Biochemist: The target is a response regulator from Deinococcus.

Target sequence: MTMYTGTLDAPLRHTPPILLVEDGGAMRTLQRFLLQREGWPLLECRDLADARAVLATTTPALVILDVKLPSGSGLELLPLIDRSRTRVLVMSGAAAEADLAPGVADAFLAKPFELSTFTALIEQLTN

Starting minibinder: DDDDEEELEKRIKREFEKKKFKSVDDVVKFFLRQLRKLERADRSERRIAERLLERLLQQQLQQFQRAAQ

This is the structural model for those sequences.
């Protein structure tokens, strides 16, 4: 029984969406729920081809991208992102933040994450 | 093999059924903890466990949604 999905979820924001690029079913389901609970419009992609198509026609407020995808590295999306309009959160189960060049992303978060850390990062990156 | 996969599923289901989730945050924390435990599992076991966890998570979220209506 949850009051979060039926009673007091935040109203839908009238802002550019968050683009979530994640192929893992359980992780994606968790992230979708957390983001929708805060009212974010959400676009989800499971692979690079879908993400490239979305980025070609949409300027998200934030891209959350997984480094490891079945079709390759999520970092391949970075050249398609206008960093003056879109923030980037890089997530990885295998890569440490120290392996990323400075400035590659606005934030890094290892999977699996702590709930409070995820929520705080999203708030910081979207404000 | 198939027998090992059934034992993994039984273990995950047993842990899940012992939980009395008081909020959706409790559900999210439980599943994040299970995913952390799988970091050390072999790749085939991890994939199987993740699919089961996804199904159980969706079921639990549906139950919360129905109870809220």
């Amino acid at each position: 029984m949850t009051m979060y999905t039926g009673t007091l979820d935040a109203p839908l924001r009238h802002t550019p969406p968050i683009l979530l690029v994640e192929d893992g079913g359980a992780m994606r389901t968790l992230q979708r729920f957390l983001l929708q609970r805060e009212g974010w419009p959400l676009l989800e992609c499971r692979d690079l081809a879908d993400a490239r198509a979305v980025l070609a026609t949409t300027t998200p407020a934030l891209v959350i991208l997984d480094v490891k995808l079945p079709s390759g590295s999520g970092l391949e999306l970075l050249p398609l992102i206008d960093r003056s309009r879109t923030r980037v959160l890089v997530m990885s189960g295998a890569a440490a933040e120290a392996d990323l060049a400075p400035g590659v992303a606005d934030a890094f978060l290892a999977k699996p994450f702590e709930l409070s850390t995820f929520t705080a990062l999203i708030e910081q990156l979207t404000n | 093999d198939d027998d090992d996969e059934e034992e993994l599923e039984k273990r995950i289901k047993r842990e899940f059924e012992k939980k009395k989730f008081k909020s959706v945050d409790d559900v999210v924390k439980f599943f994040l903890r299970q995913l952390r435990k799988l970091e050390r599992a072999d790749r085939s076991e991890r994939r199987i466990a993740e699919r089961l966890l996804e199904r159980l998570l969706q079921q639990q979220l549906q139950q919360f949604q129905r109870a809220a209506q």

Structural biologist: All structures and binding effects here are computed predictions, not laboratory measurements.

Biochemist: What does F31W do to the binder?

Structural biologist: Phe31, in helix 2, rests against target Leu30. The variant is predicted to bind more weakly. No reliable binding arrangement emerges, perhaps because tryptophan is too bulky here. The starting design remains our template, the best so far.

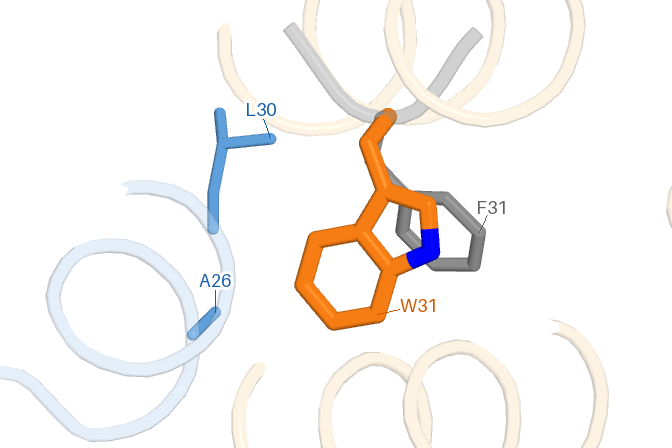
F31W near target Ala26 and Leu30, with the old side chain gray, the new one orange and target residues blue. In every panel, a dashed line is a polar contact in that particular model; the text counts only contacts that most of the models share.

Biochemist: And K29H with L57M?

Structural biologist: Lys29 in helix 2 touches target Leu115, while Leu57 in helix 3 meets target Thr29 and Leu30. The pair is predicted to weaken binding. The binder's placement becomes uncertain, and either change could be responsible.

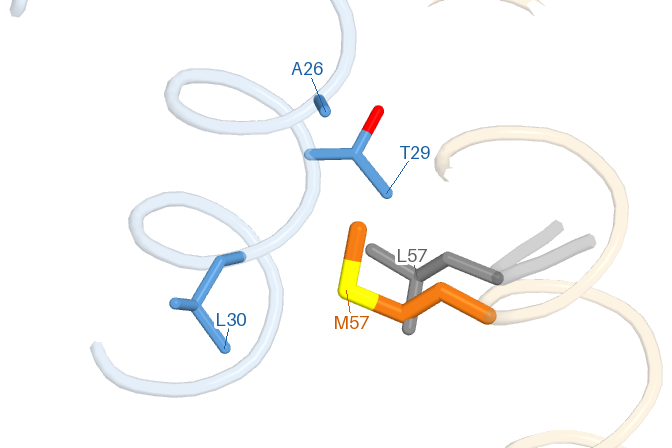
L57M beside target Ala26, Thr29 and Leu30.

Biochemist: What about K22R with R36A?

Structural biologist: The binder's loop residue Lys22 has no lasting target contact. Arg36, in helix 2, touches target Pro112 and forms a salt bridge with target Glu114. This variant is predicted to bind much more tightly and becomes the template. Arg22 stays free, and Ala36 keeps the proline contact. The binder shifts, bringing Leu32 against target Met27 and Gln65 against target Leu8, while Asp25 loses its salt bridge to target Arg37 and Phe31 leaves target Leu30. The small alanine may allow better seating, though neither change appears alone.

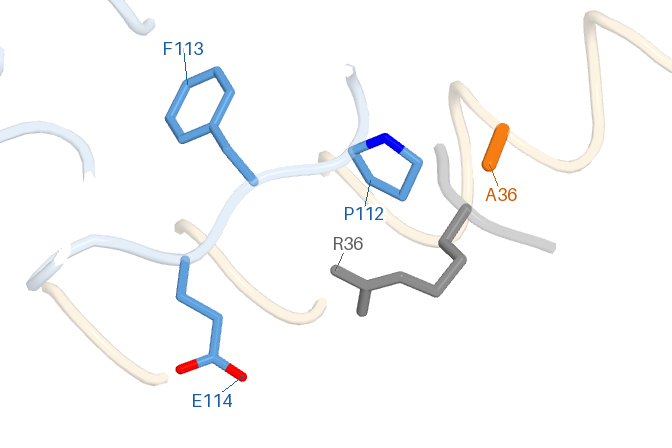
R36A with target Pro112, Phe113 and Glu114.

Biochemist: How does L61K fare?

Structural biologist: Leu61, in helix 3, lies against target Phe33. With lysine, the design is predicted to bind far more weakly. It has no dependable placement, plausibly because a charged group replaces a hydrophobic partner for that ring.

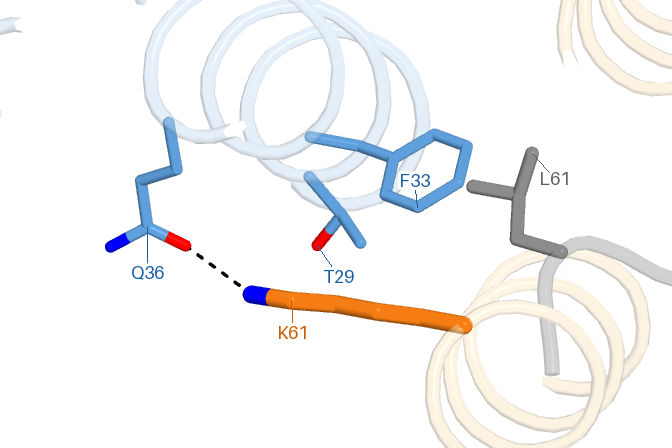
L61K near target Thr29, Phe33 and Gln36.

Biochemist: And L32R?

Structural biologist: Leu32 reaches from helix 2 to target Met27, Leu30 and Phe113. Arginine is predicted to weaken binding sharply. No convincing complex forms, probably because burying a charge in this nonpolar patch is costly.

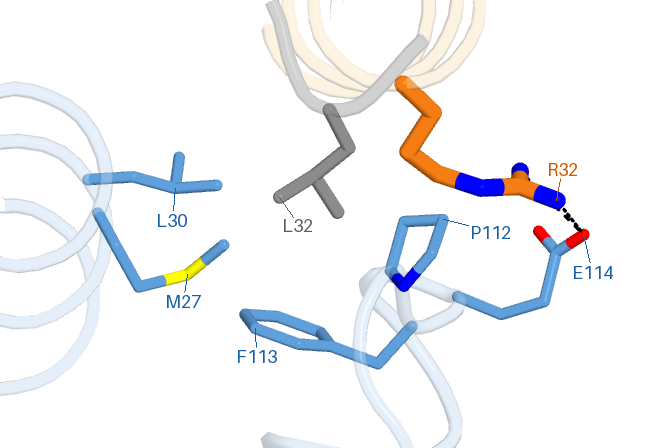
L32R among target Met27, Leu30, Pro112 and Phe113.

Biochemist: What happens with E50D?

Structural biologist: Glu50, in helix 3, only grazes target Gly24, Gly25 and Ala26. The change is predicted to strengthen binding and joins the template. Asp50 sits against target Gly24 and hydrogen-bonds to the target backbone at Gly25 and Ala26. Binder Glu54 gains a hydrogen bond to target Thr29, while Gln65 leaves target Leu8. The shorter acid likely suits the start of this target helix, where exposed backbone NH groups welcome a carboxylate.

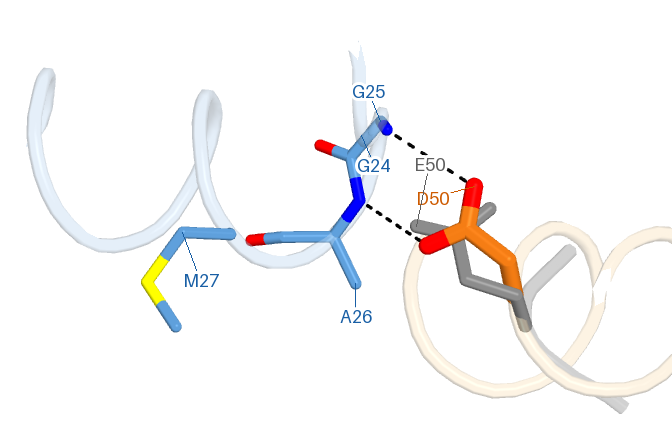
E50D beside target Gly24, Gly25 and Ala26.

Biochemist: How about V24Q with L32Y?

Structural biologist: Val24, in helix 2, contacts target Phe33, Arg37 and Leu115. Leu32 now touches target Met27, Leu30, Pro112 and Phe113. Together the changes are predicted to weaken binding. Gln24 retains only target Phe33, whereas Tyr32 adds target Leu115 and a hydrogen bond to the backbone of target Phe113. Glu54 loses its bond to target Thr29. The losses may outweigh the gains, but I cannot single out either change.

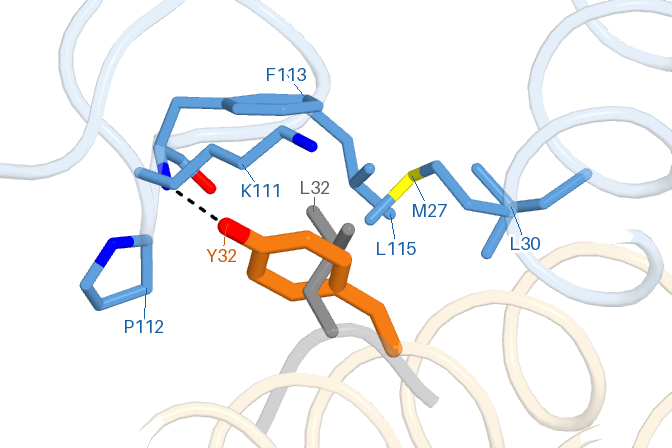
L32Y among target Met27, Leu30, Pro112, Phe113 and Leu115.

Biochemist: What does V24E do?

Structural biologist: It replaces that same valine against target Phe33, Arg37 and Leu115, and is predicted to leave binding about unchanged. Glu24 keeps the ring contact, forms a salt bridge with target Arg37 and hydrogen-bonds to the backbone of target Thr7. Losses elsewhere, including Glu54's hydrogen bond, may cancel these gains. The template keeps valine.

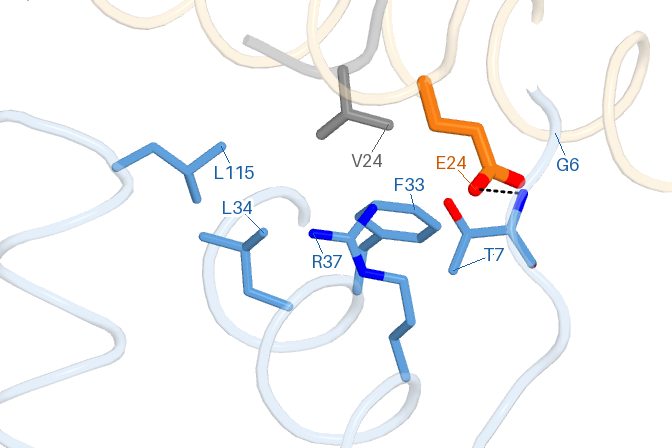
V24E with target Thr7, Phe33, Arg37 and Leu115.

Biochemist: And V24T?

Structural biologist: Threonine puts a hydroxyl where valine meets those same partners. The variant is predicted to bind about as tightly, so the template stands. Thr24 touches only target Phe33, but the binder shifts, Asp25 pairs with target Arg37, and Val28 reaches target Leu30 and Phe33. These neighbors may compensate.

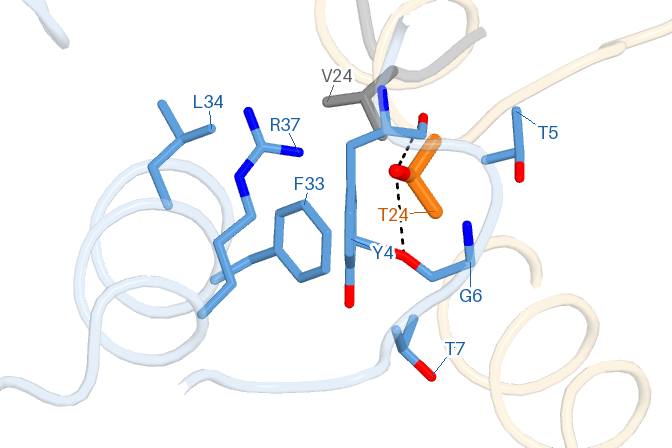
V24T near target Thr7, Phe33, Leu34 and Arg37.

Biochemist: What about Q34P with E39R?

Structural biologist: Both sit in helix 2, where Gln34 has no consistent target partner and Glu39 just brushes target Gly93. The combination is predicted to bind much more weakly. Its placement is unresolved. Proline may disrupt the helix, though the charge reversal could also matter.

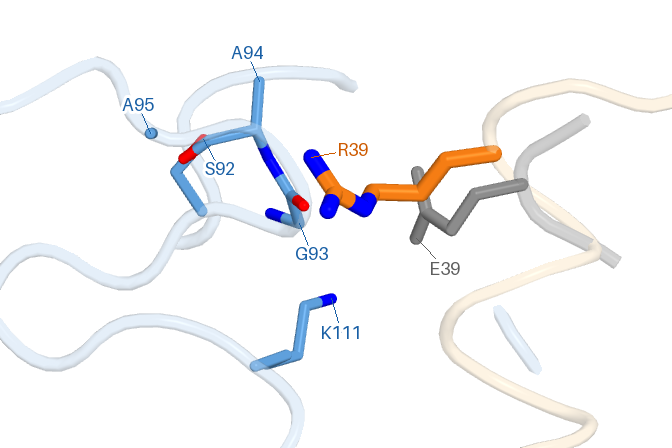
E39R overlaid on the template's pose, near target Ser92, Gly93 and Lys111.

Biochemist: And L32F with A36Q?

Structural biologist: Leu32 meets target Met27, Leu30, Pro112 and Phe113, and Ala36 shares that proline. This pair is predicted to weaken binding. Phe32 trades target Pro112 for Leu115, while Gln36 still touches the proline. Two larger side chains a helical turn apart may crowd the interface.

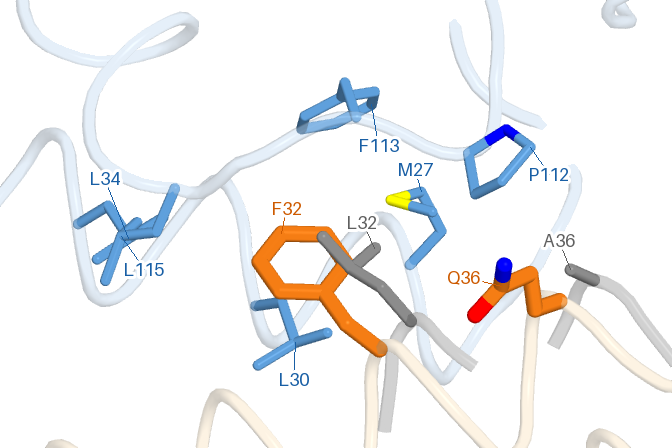
L32F and A36Q with target Met27, Leu30, Pro112, Phe113 and Leu115.

Biochemist: How does I12V fare?

Structural biologist: Ile12, in helix 1, makes no sustained target contact. With valine, the design is predicted to bind more weakly. Val12 makes none either, so direct contacts don't explain this. Altered packing within the binder is one possibility.

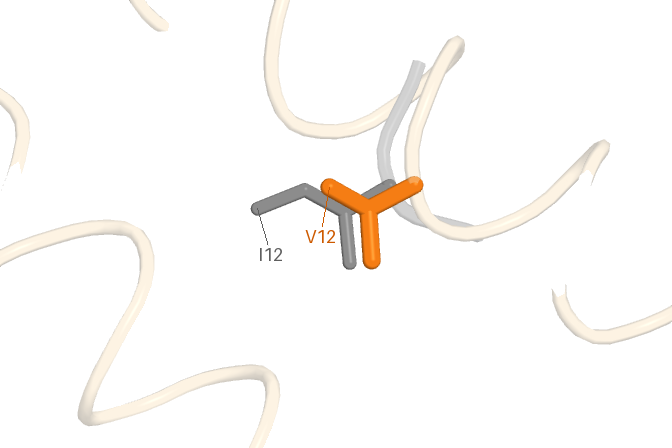
I12V, with no target residue close enough to show.

Biochemist: What about L57I with F64Y?

Structural biologist: In helix 3, Leu57 touches target Thr29 and Leu30, while Phe64 has no regular target partner. Predicted binding stays about the same, and neither change is kept. Ile57 retains both contacts and adds target Ala26, and Tyr64 remains unengaged. Isoleucine apparently preserves the hydrophobic fit.

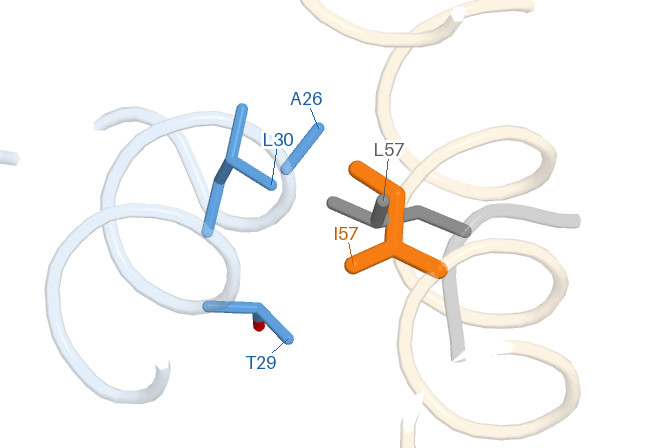
L57I beside target Ala26, Thr29 and Leu30.

Biochemist: And L32F alone?

Structural biologist: Again, leucine starts against target Met27, Leu30, Pro112 and Phe113. The variant is predicted to bind about as tightly, leaving the template unchanged. Phe32 exchanges target Leu30 for Lys111. The ring seems tolerated, which points to A36Q, alone or in combination, as the earlier pair's problem.

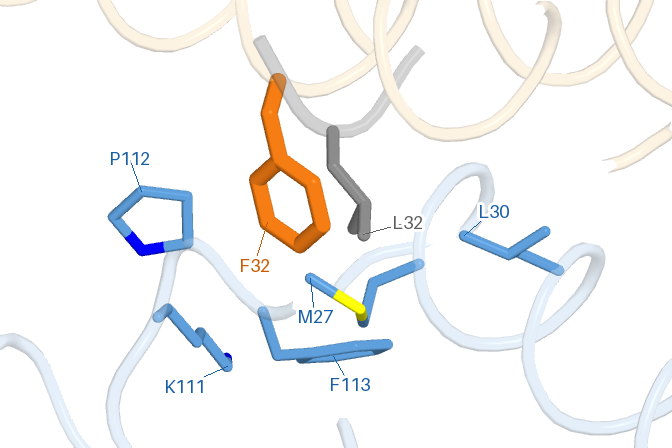
L32F among target Met27, Leu30, Lys111, Pro112 and Phe113.

Biochemist: How about E39T with E54W?

Structural biologist: Glu39, in helix 2, scarcely reaches target Gly93. Glu54, in helix 3, rests against target Gly25 and Ala26 and hydrogen-bonds to target Thr29. The pair is predicted to weaken binding greatly. The binder finds no clear position on the target. Tryptophan may crowd the start of the target helix and forfeit the hydrogen bond, though E39T could also contribute.

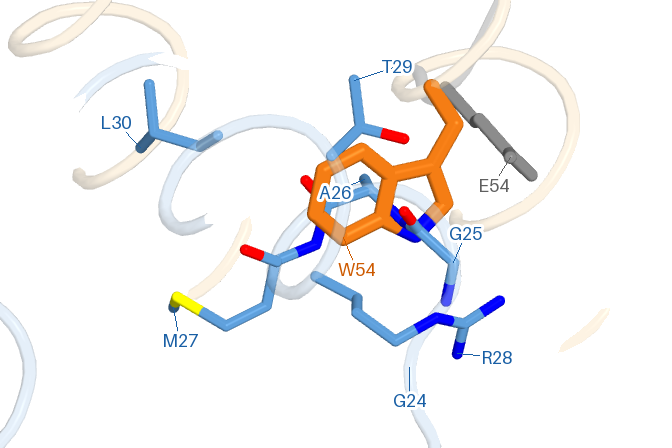
E54W overlaid on the template's pose, near target Gly25, Ala26 and Thr29.

Biochemist: What does L32Q do?

Structural biologist: It puts a neutral amide where leucine meets target Met27, Leu30, Pro112 and Phe113. This is predicted to strengthen binding and is carried forward. Gln32 gives up target Leu30 but keeps the others, hydrogen-bonding to the backbone of target Phe113. Glutamine probably satisfies the backbone without arginine's charge or tyrosine's bulk.

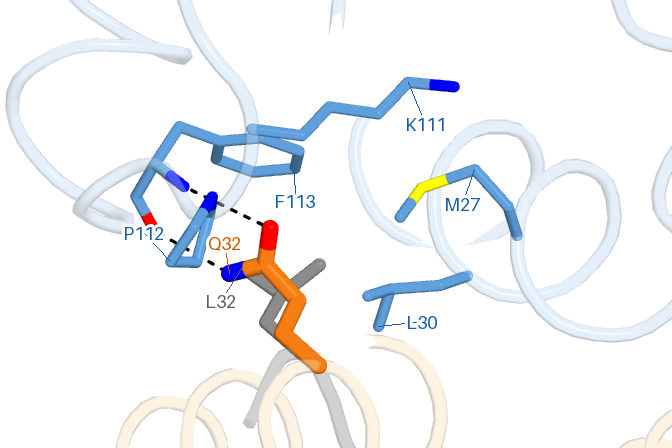
L32Q with target Met27, Leu30, Pro112 and Phe113.

Biochemist: Which design is best overall?

Structural biologist: The one carrying K22R, L32Q, R36A and E50D, which is predicted to bind much more tightly than the starting design.

Its sequence: DDDDEEELEKRIKREFEKKKFRSVDDVVKFFQRQLAKLERADRSERRIADRLLERLLQQQLQQFQRAAQ

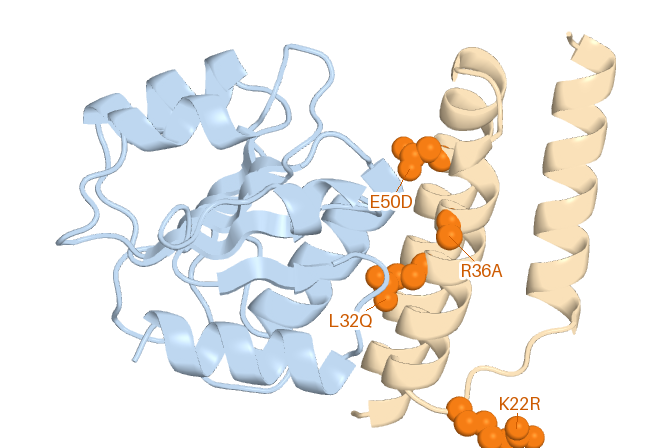
The final complex, with the target pale blue, the binder pale orange and side chains that differ from the start as orange spheres.

Biochemist: What does this target want from a binder?

Structural biologist: The predictions favor a hydrophobic face across helices 2 and 3. Binder Val28 meets target Leu34 and Leu115, binder Leu35 meets target Ala26 and Met27, binder Leu57 covers target Thr29 and Leu30, and binder Leu61 covers target Phe33. They also favor hydrogen bonds to the target's backbone, from a short acid at binder position 50 and a neutral amide at 32. A small residue at 36 looks preferable, though that evidence comes from paired changes. Position 24 accepts valine, threonine or glutamate.

They disfavor positive charge at binder positions 32 and 61, tryptophan at 31 and shortening Ile12. With less certainty, because these come paired with other changes, they also argue against proline within helix 2 and a bulky ring replacing Glu54.